Engineer: The target is the phosphocarrier protein HPr from the Terrabacteria group: MEKEFIIANEKGLHARPATLLVSIASKFDCNITVTYDGVTVDLKSIMNVLSLGLKRGSLITIRTDGVDEVAALKKISENIVNFNLR

The starting binder is a nanobody: EVQLVESGGGLVQPGRSLTLSCAASGFNFRGYDMTWYRQAPGKQRELVAFILDGITFYADSVKGRFTISRDNAKNSIYLQMNSLRPEDTALYYCAAEAYDDSSPLSEYYYWGQGTQVTVSS

The two are predicted to dock like this:
């Protein structure tokens, strides 16, 4: 499954919120990736996620693939939406 | 005045060790997450290590060789660099990011000037 998001927080997806997002993703069994500007990394890898340098206005695509892919995308979506409201 | 002052850089031979220090002043140190970055000439800035709530994180290229630590009593962070390689040659920066993301941008990020590490035979 996949869904697009725009990072709306003016500080971007910095270390603390990125660590929370990665910890949420890591609780699911499915394969989870994030794509930005043609670069795809494992959403369960904090260092790879931070290396994307996601800032306000960054368009990302989240893909989940596996047994719990629907639940994973739902929980990740809720986290990104809440982060964007901050 | 907010300051992050890195020290401990230098010219060393491959296989040697260095300890970098970052001393902070002019802000509430305990309210910030602290990170080490590095940038080699002509390359993008690379995240090296960070410490968050006592948990340490490392780039794959330095894992097992570098150790980050934090001393809140001294308003400082450290980077112990062992088994140094030529590819570790870079300007090393510390950075502070506010714990509370409701802080204004002017109080959200602070950066040091950097300390040069050169690893060459």
């Amino acid at each position: 499954m996949e869904k697009e998001f725009i990072i709306a927080n003016e500080k971007g997806l910095h270390a603390r919120p990125a660590t929370l997002l990665v910890s949420i993703a890591s609780k699911f069994d499915c394969n989870i990736t994030v794509t930005y500007d043609g670069v795809t990394v494992d959403l369960k890898s904090i260092m790879n996620v931070l290396s994307l340098g996601l800032k306000r206005g960054s368009l990302i695509t989240i893909r989940t693939d596996g047994v719990d892919e629907v639940a994973a995308l739902k929980k990740i979506s809720e986290n990104i939406v809440n982060f964007n409201l901050r | 005045e907010v300051q992050l002052v890195e020290s401990g850089g230098g010219l060393v031979q491959p296989g040697r060790s260095l300890t970098l220090s970052c001393a902070a002043s002019g802000f509430n140190f305990r309210g910030y997450d602290m990170t080490w970055y590095r940038q080699a000439p002509g390359k993008q800035r690379e995240l090296v290590a960070f410490i968050l709530d006592g948990i340490t994180f490392y780039a794959d290229s330095v894992k097992g060789r570098f150790t980050i630590s934090r001393d809140n009593a001294k308003n400082s962070i450290y980077l112990q660099m062992n088994s140094l390689r030529p590819e570790d040659t870079a300007l090393y920066y510390c950075a502070a990011e506010a714990y509370d993301d409701s802080s204004p941008l002017s109080e959200y990020y602070y950066w040091g000037q950097g300390t040069q590490v050169t690893v060459s035979s």

How does it sit on HPr?

Analyst: The structures and binding changes here are all computed predictions, with no measurements behind them. Numbering is sequential along each chain, rather than by an antibody scheme.

The binder's D33, L52, D53 and Y99 gather around R16, on an HPr helix. Its framework L47 and CDR2 residues F50 and F57 cover a hydrophobic helical patch, HPr's I46, M47 and L50. CDR3 reaches the target's loop residues E10, K11, H14 and R86, and the backbone of A15. Each candidate mutates the parent, meaning the best binder so far.

Engineer: Does L105->N in CDR3 make this a better binder?

Analyst: No, a worse one in the prediction. L105 rests against HPr's E10 and K11, whose charged tips sit on hydrocarbon stems. A shorter, polar asparagine probably suits those stems less, but this candidate has no reliable pose to confirm that.

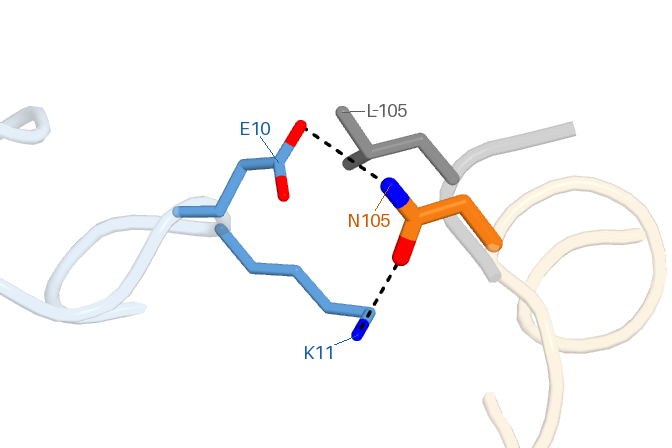
L105->N beside HPr's E10 and K11, with the old side chain gray, the new one orange and target residues blue. Here and below, any dashes link polar atoms that lie close in one sampled model; the discussion ignores those that don't recur across predictions.

Engineer: Is the Y108->L candidate predicted to be the better binder?

Analyst: No, it is predicted worse. This CDR3 tyrosine lies against the target's K11 and H14 and hydrogen-bonds to H14. Leucine has neither ring nor hydroxyl, and with its placement uncertain, either loss could be responsible.

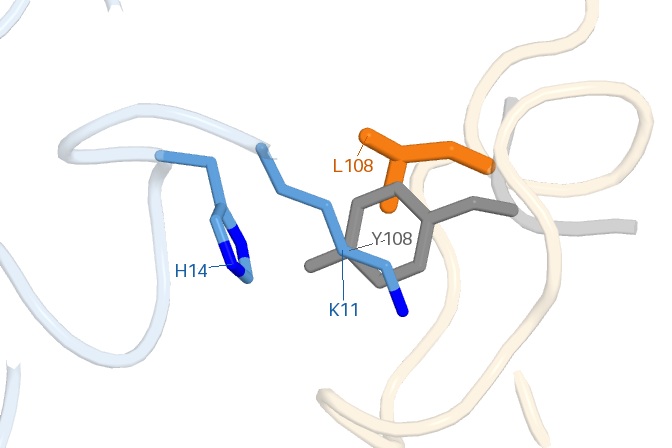
Y108->L with HPr's K11 and H14.

Engineer: Does D101->T gain affinity?

Analyst: No, predicted affinity falls. D101, in CDR3, forms a salt bridge with HPr's R86 and a backbone hydrogen bond to its K11. Neutral threonine cannot keep the salt bridge, a plausible cause, though the new complex is too uncertain to interpret.

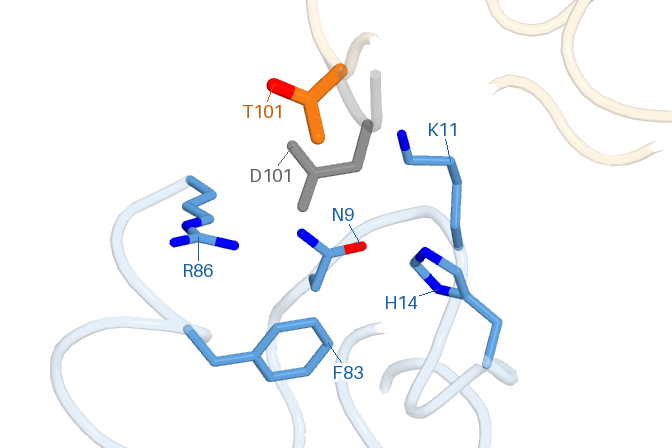
D101->T among HPr's N9, K11, H14, F83 and R86.

Engineer: Does Y99->M make the association less stable?

Analyst: No, the modelled association becomes more stable. Both side chains pack against HPr's R16 from CDR3, and the binder's D101 gains a hydrogen bond to the target's H14. Flexible methionine may fit along the arginine more easily and let the loop settle. The parent now carries M99.

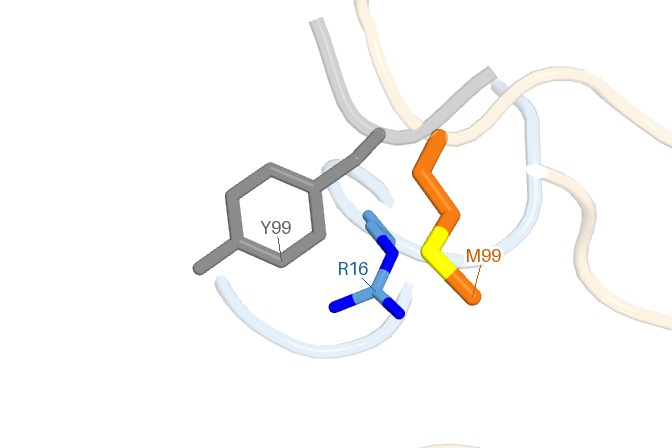
Y99->M beside HPr's R16.

Engineer: Does S103->L improve the binder?

Analyst: No, it is predicted to be no different, so serine stays. This CDR3 position hydrogen-bonds to HPr's K11 through its backbone, which leucine does too. The larger side chain finds nothing extra to touch.

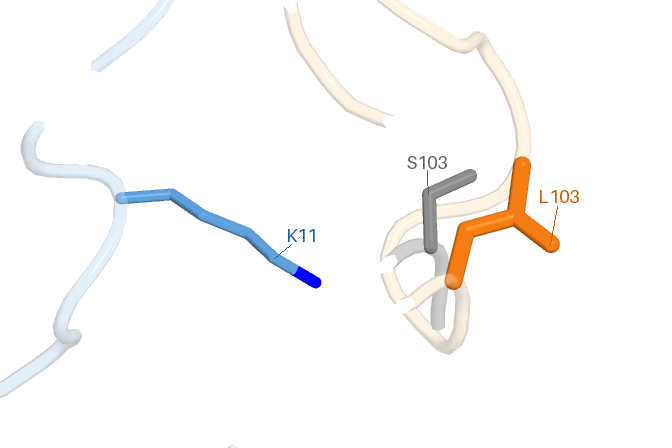
S103->L near HPr's K11.

Engineer: Is the L52->Q candidate, in CDR2, expected to beat the parent?

Analyst: No, it is predicted comparable. L52 now touches HPr's A15 and R16. Glutamine keeps R16 and trades A15 for packing and a hydrogen bond with T19, while the binder's F50 gains the target's A15 and loses M47. The exchanges seem to cancel, and L52 stays.

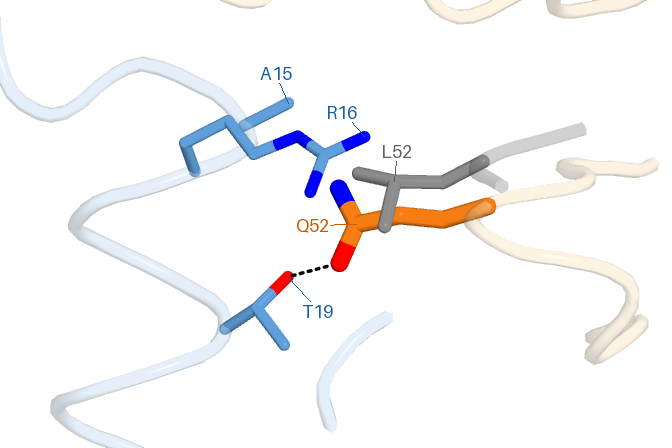
L52->Q with HPr's A15, R16 and T19.

Engineer: Is L52->N a gain-of-affinity mutation?

Analyst: No, it reduces computed affinity. Asparagine is a carbon shorter than glutamine, so it might give up leucine's packing on HPr's A15 and R16 without reaching T19 in return. No dependable structure supports that guess.

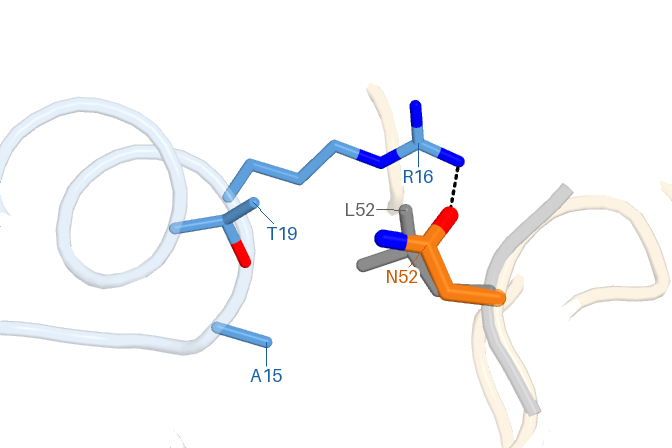
L52->N with HPr's A15, R16 and T19.

Engineer: Does I55->R, also in CDR2, destabilize the complex?

Analyst: No, the complex is predicted to be more stable. Isoleucine has no consistent contact with HPr, and arginine only grazes its T19, so the contacts don't explain the gain. A charged side chain may simply suit the edge of the interface better. R55 joins M99 in the parent.

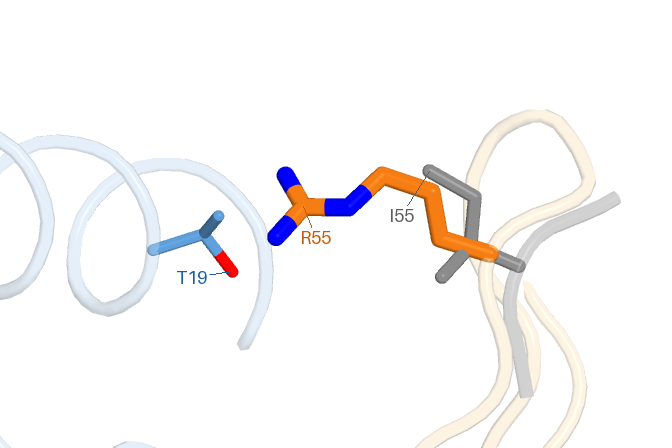
I55->R near HPr's T19.

Engineer: Does D53->S make a better binder?

Analyst: No, the prediction is a worse one. The CDR2 aspartate forms a salt bridge with HPr's R16, and serine replaces it with a hydrogen bond. Since a polar contact survives, the negative charge is probably what matters.

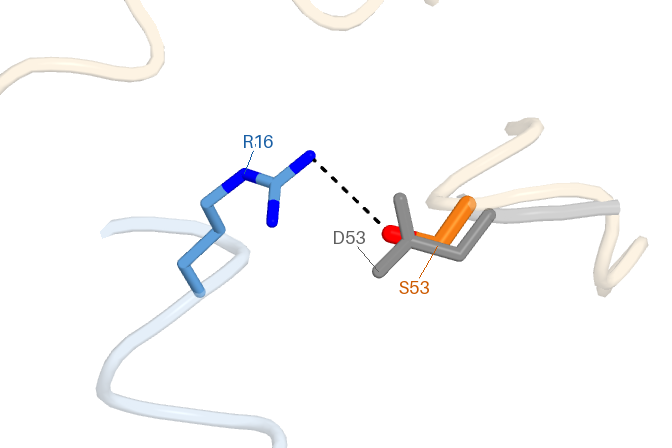
D53->S beside HPr's R16.

Engineer: Is Y108->F predicted to bind better than the parent?

Analyst: Yes, it is predicted better. Phenylalanine keeps the packing against HPr's K11 and H14 while dropping the hydrogen bond to H14. The ring appears to be the useful part, and the hydroxyl's bond may not repay the cost of taking it out of water. F108 is carried forward.

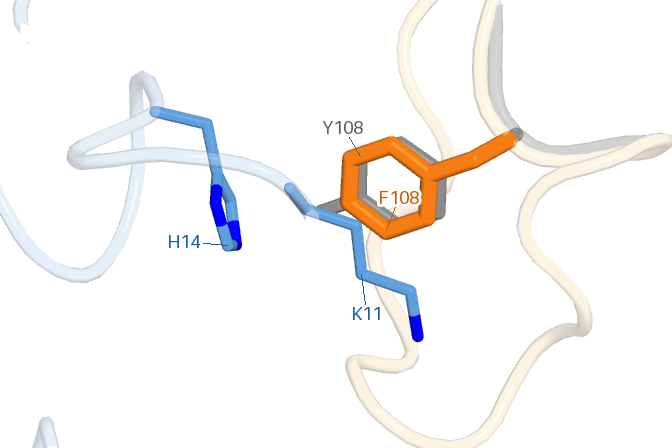
Y108->F with HPr's K11 and H14.

Engineer: From there, does F108->L raise affinity?

Analyst: No, predicted affinity drops sharply. Leucine still touches HPr's K11 but loses H14. The binder's Y109 also loses its bond to the K11 backbone and L52 leaves the target's A15, although E97 gains a hydrogen bond to H14. Leucine trails both aromatics here, suggesting that the site needs a flat ring beyond mere hydrophobicity.

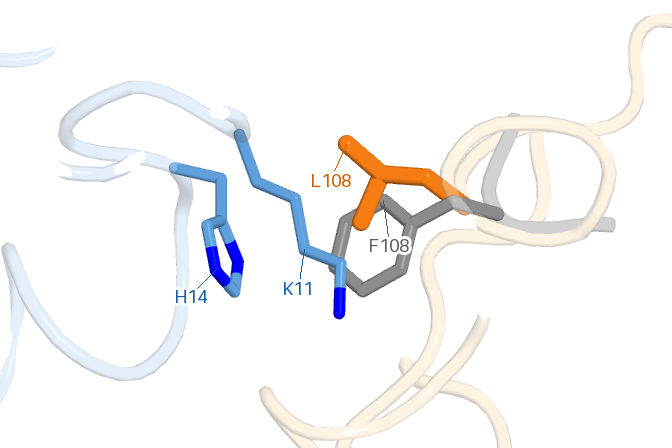
F108->L with HPr's K11 and H14.

Engineer: Does D33->Y in CDR1 make the association less stable?

Analyst: Yes, far less stable as modelled. D33 packs against HPr's R16 and forms a salt bridge with it, whereas tyrosine lies on A15. The binder's D53 loses its own salt bridge too, and L52 loses both A15 and R16. New contacts to R16 from the binder's M99 and D101 apparently cannot replace the paired acids.

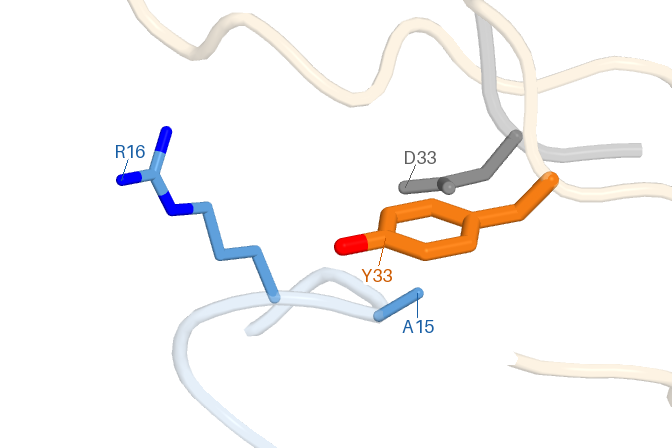
D33->Y beside HPr's A15 and R16.

Engineer: Is the binder any better with M99->Q?

Analyst: No, it is computed to be about the same, and methionine stays. Glutamine lies against HPr's R16 as methionine does. The two are similar in length and flexibility, which may count for more here than polarity.

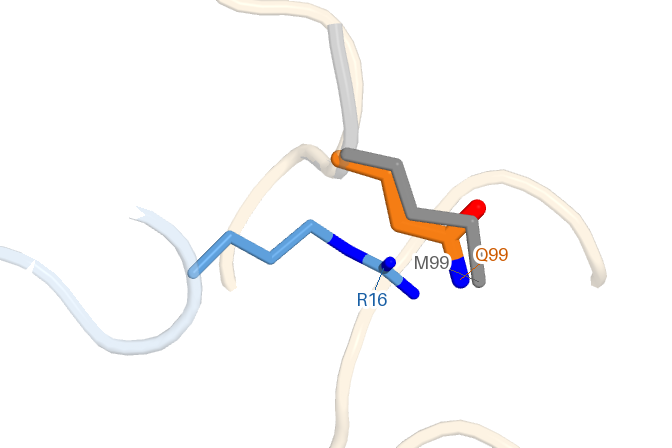
M99->Q beside HPr's R16.

Engineer: Is the L52->Y candidate predicted to be the better binder?

Analyst: No, it is predicted worse. Like glutamine, tyrosine touches HPr's R16 and T19 instead of A15 and R16. But the binder's D53 loses its salt bridge, and F50 leaves the target's I46 and M47 while gaining A15. The bulky ring seems to disturb its CDR2 neighbours.

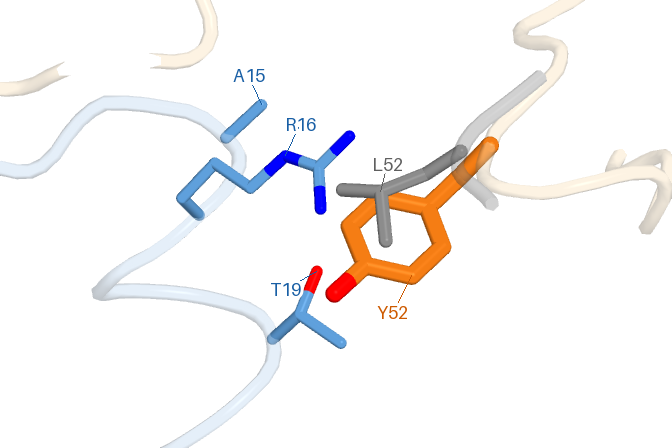
L52->Y with HPr's A15, R16 and T19.

Engineer: Does Y109->M in CDR3 bring a gain in affinity?

Analyst: No, expected affinity is about unchanged, so tyrosine stays. Its hydrogen bond to the backbone of HPr's K11 disappears and methionine makes no lasting contact, while the binder's L52 picks up the target's T19. That bond looks dispensable, or at least easy to offset.

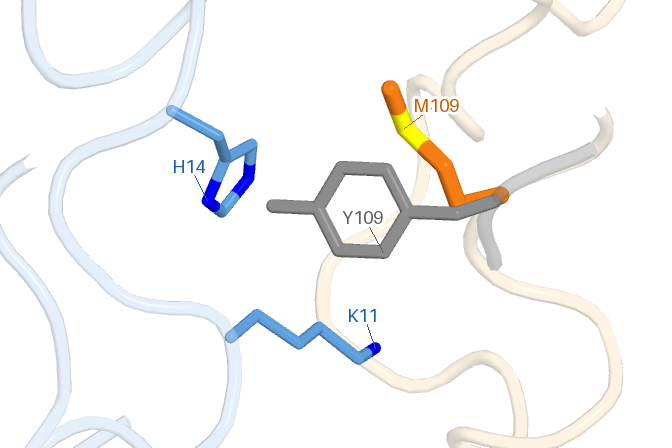
Y109->M near HPr's K11 and H14.

Engineer: Does L105->D weaken the association?

Analyst: Yes, it is predicted to be less stable. Leucine leans on HPr's K11, but aspartate holds no contact, despite the lysine's opposite charge. The binder's D101, S103 and Y109 all lose their hydrogen bonds to K11. D101 instead packs against it and bonds to the target's N9, and E97 bonds to H14. Together with the asparagine result, this suggests that a hydrophobic residue at 105 helps seat CDR3.

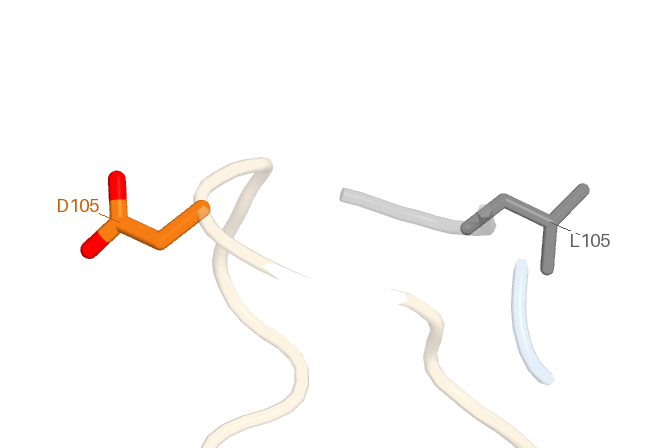
L105->D with the parent laid onto the new pose, and no target residue close enough to be drawn.

Engineer: Does D33->V make this a better binder?

Analyst: No, a far worse one by prediction. Valine cannot reproduce aspartate's salt bridge to HPr's R16, and no trustworthy pose emerges. With a small and a large neutral replacement both faring so poorly, lost charge is a likelier cause than bulk alone.

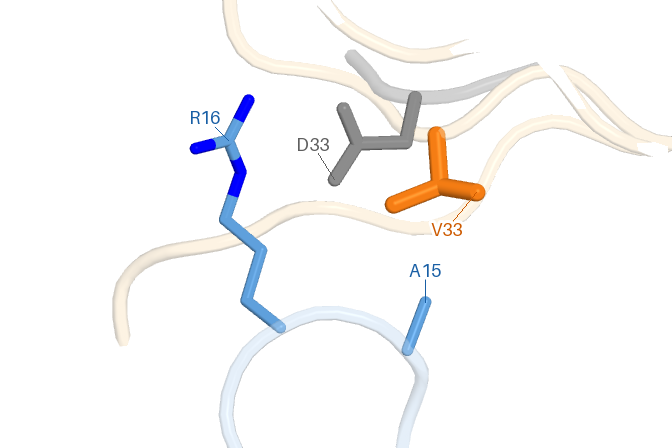
D33->V laid onto the parent's pose, with HPr's A15 and R16.

Engineer: Which design comes out best overall?

Analyst: The one combining Y99->M, I55->R and Y108->F. It is predicted to bind far better than the start, with moderate confidence in the modelled interface. Its sequence is: EVQLVESGGGLVQPGRSLTLSCAASGFNFRGYDMTWYRQAPGKQRELVAFILDGRTFYADSVKGRFTISRDNAKNSIYLQMNSLRPEDTALYYCAAEAMDDSSPLSEFYYWGQGTQVTVSS

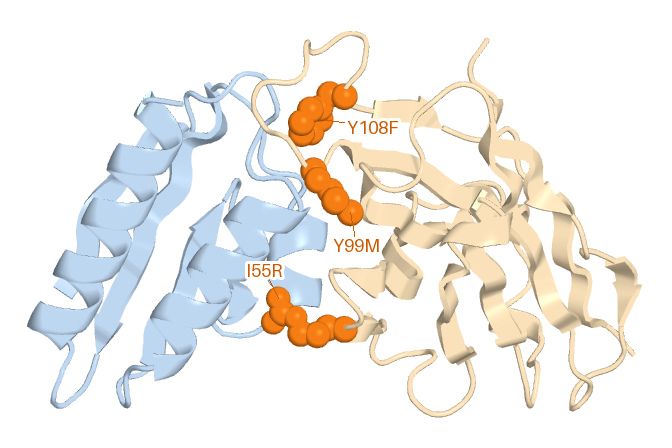
The whole final complex, with HPr pale blue, the binder pale orange and the mutated side chains R55, M99 and F108 as orange spheres.

Engineer: So what does this target want from a binder?

Analyst: The predictions favor acids at binder positions 33 and 53, both paired with HPr's R16. Beside that arginine they favor a flexible methionine or glutamine over tyrosine at 99, and leucine or glutamine at 52, avoiding asparagine and bulky tyrosine. Arginine is preferred to isoleucine at 55, for unclear reasons.

Along the target's K11 and H14, they favor an aromatic ring at binder position 108, phenylalanine over tyrosine, and leucine rather than a short polar residue at 105. Aspartate is preferred to threonine at 101, where it pairs with HPr's R86. Positions 103 and 109 tolerate the replacements tried.

The binder's L47, F50 and F57 cover the target's I46, M47 and L50, and E97 bonds to the backbone of its A15, though no candidate tests those positions. The largest predicted losses, and so the first things to avoid, come from removing the acid at 33 or the ring at 108.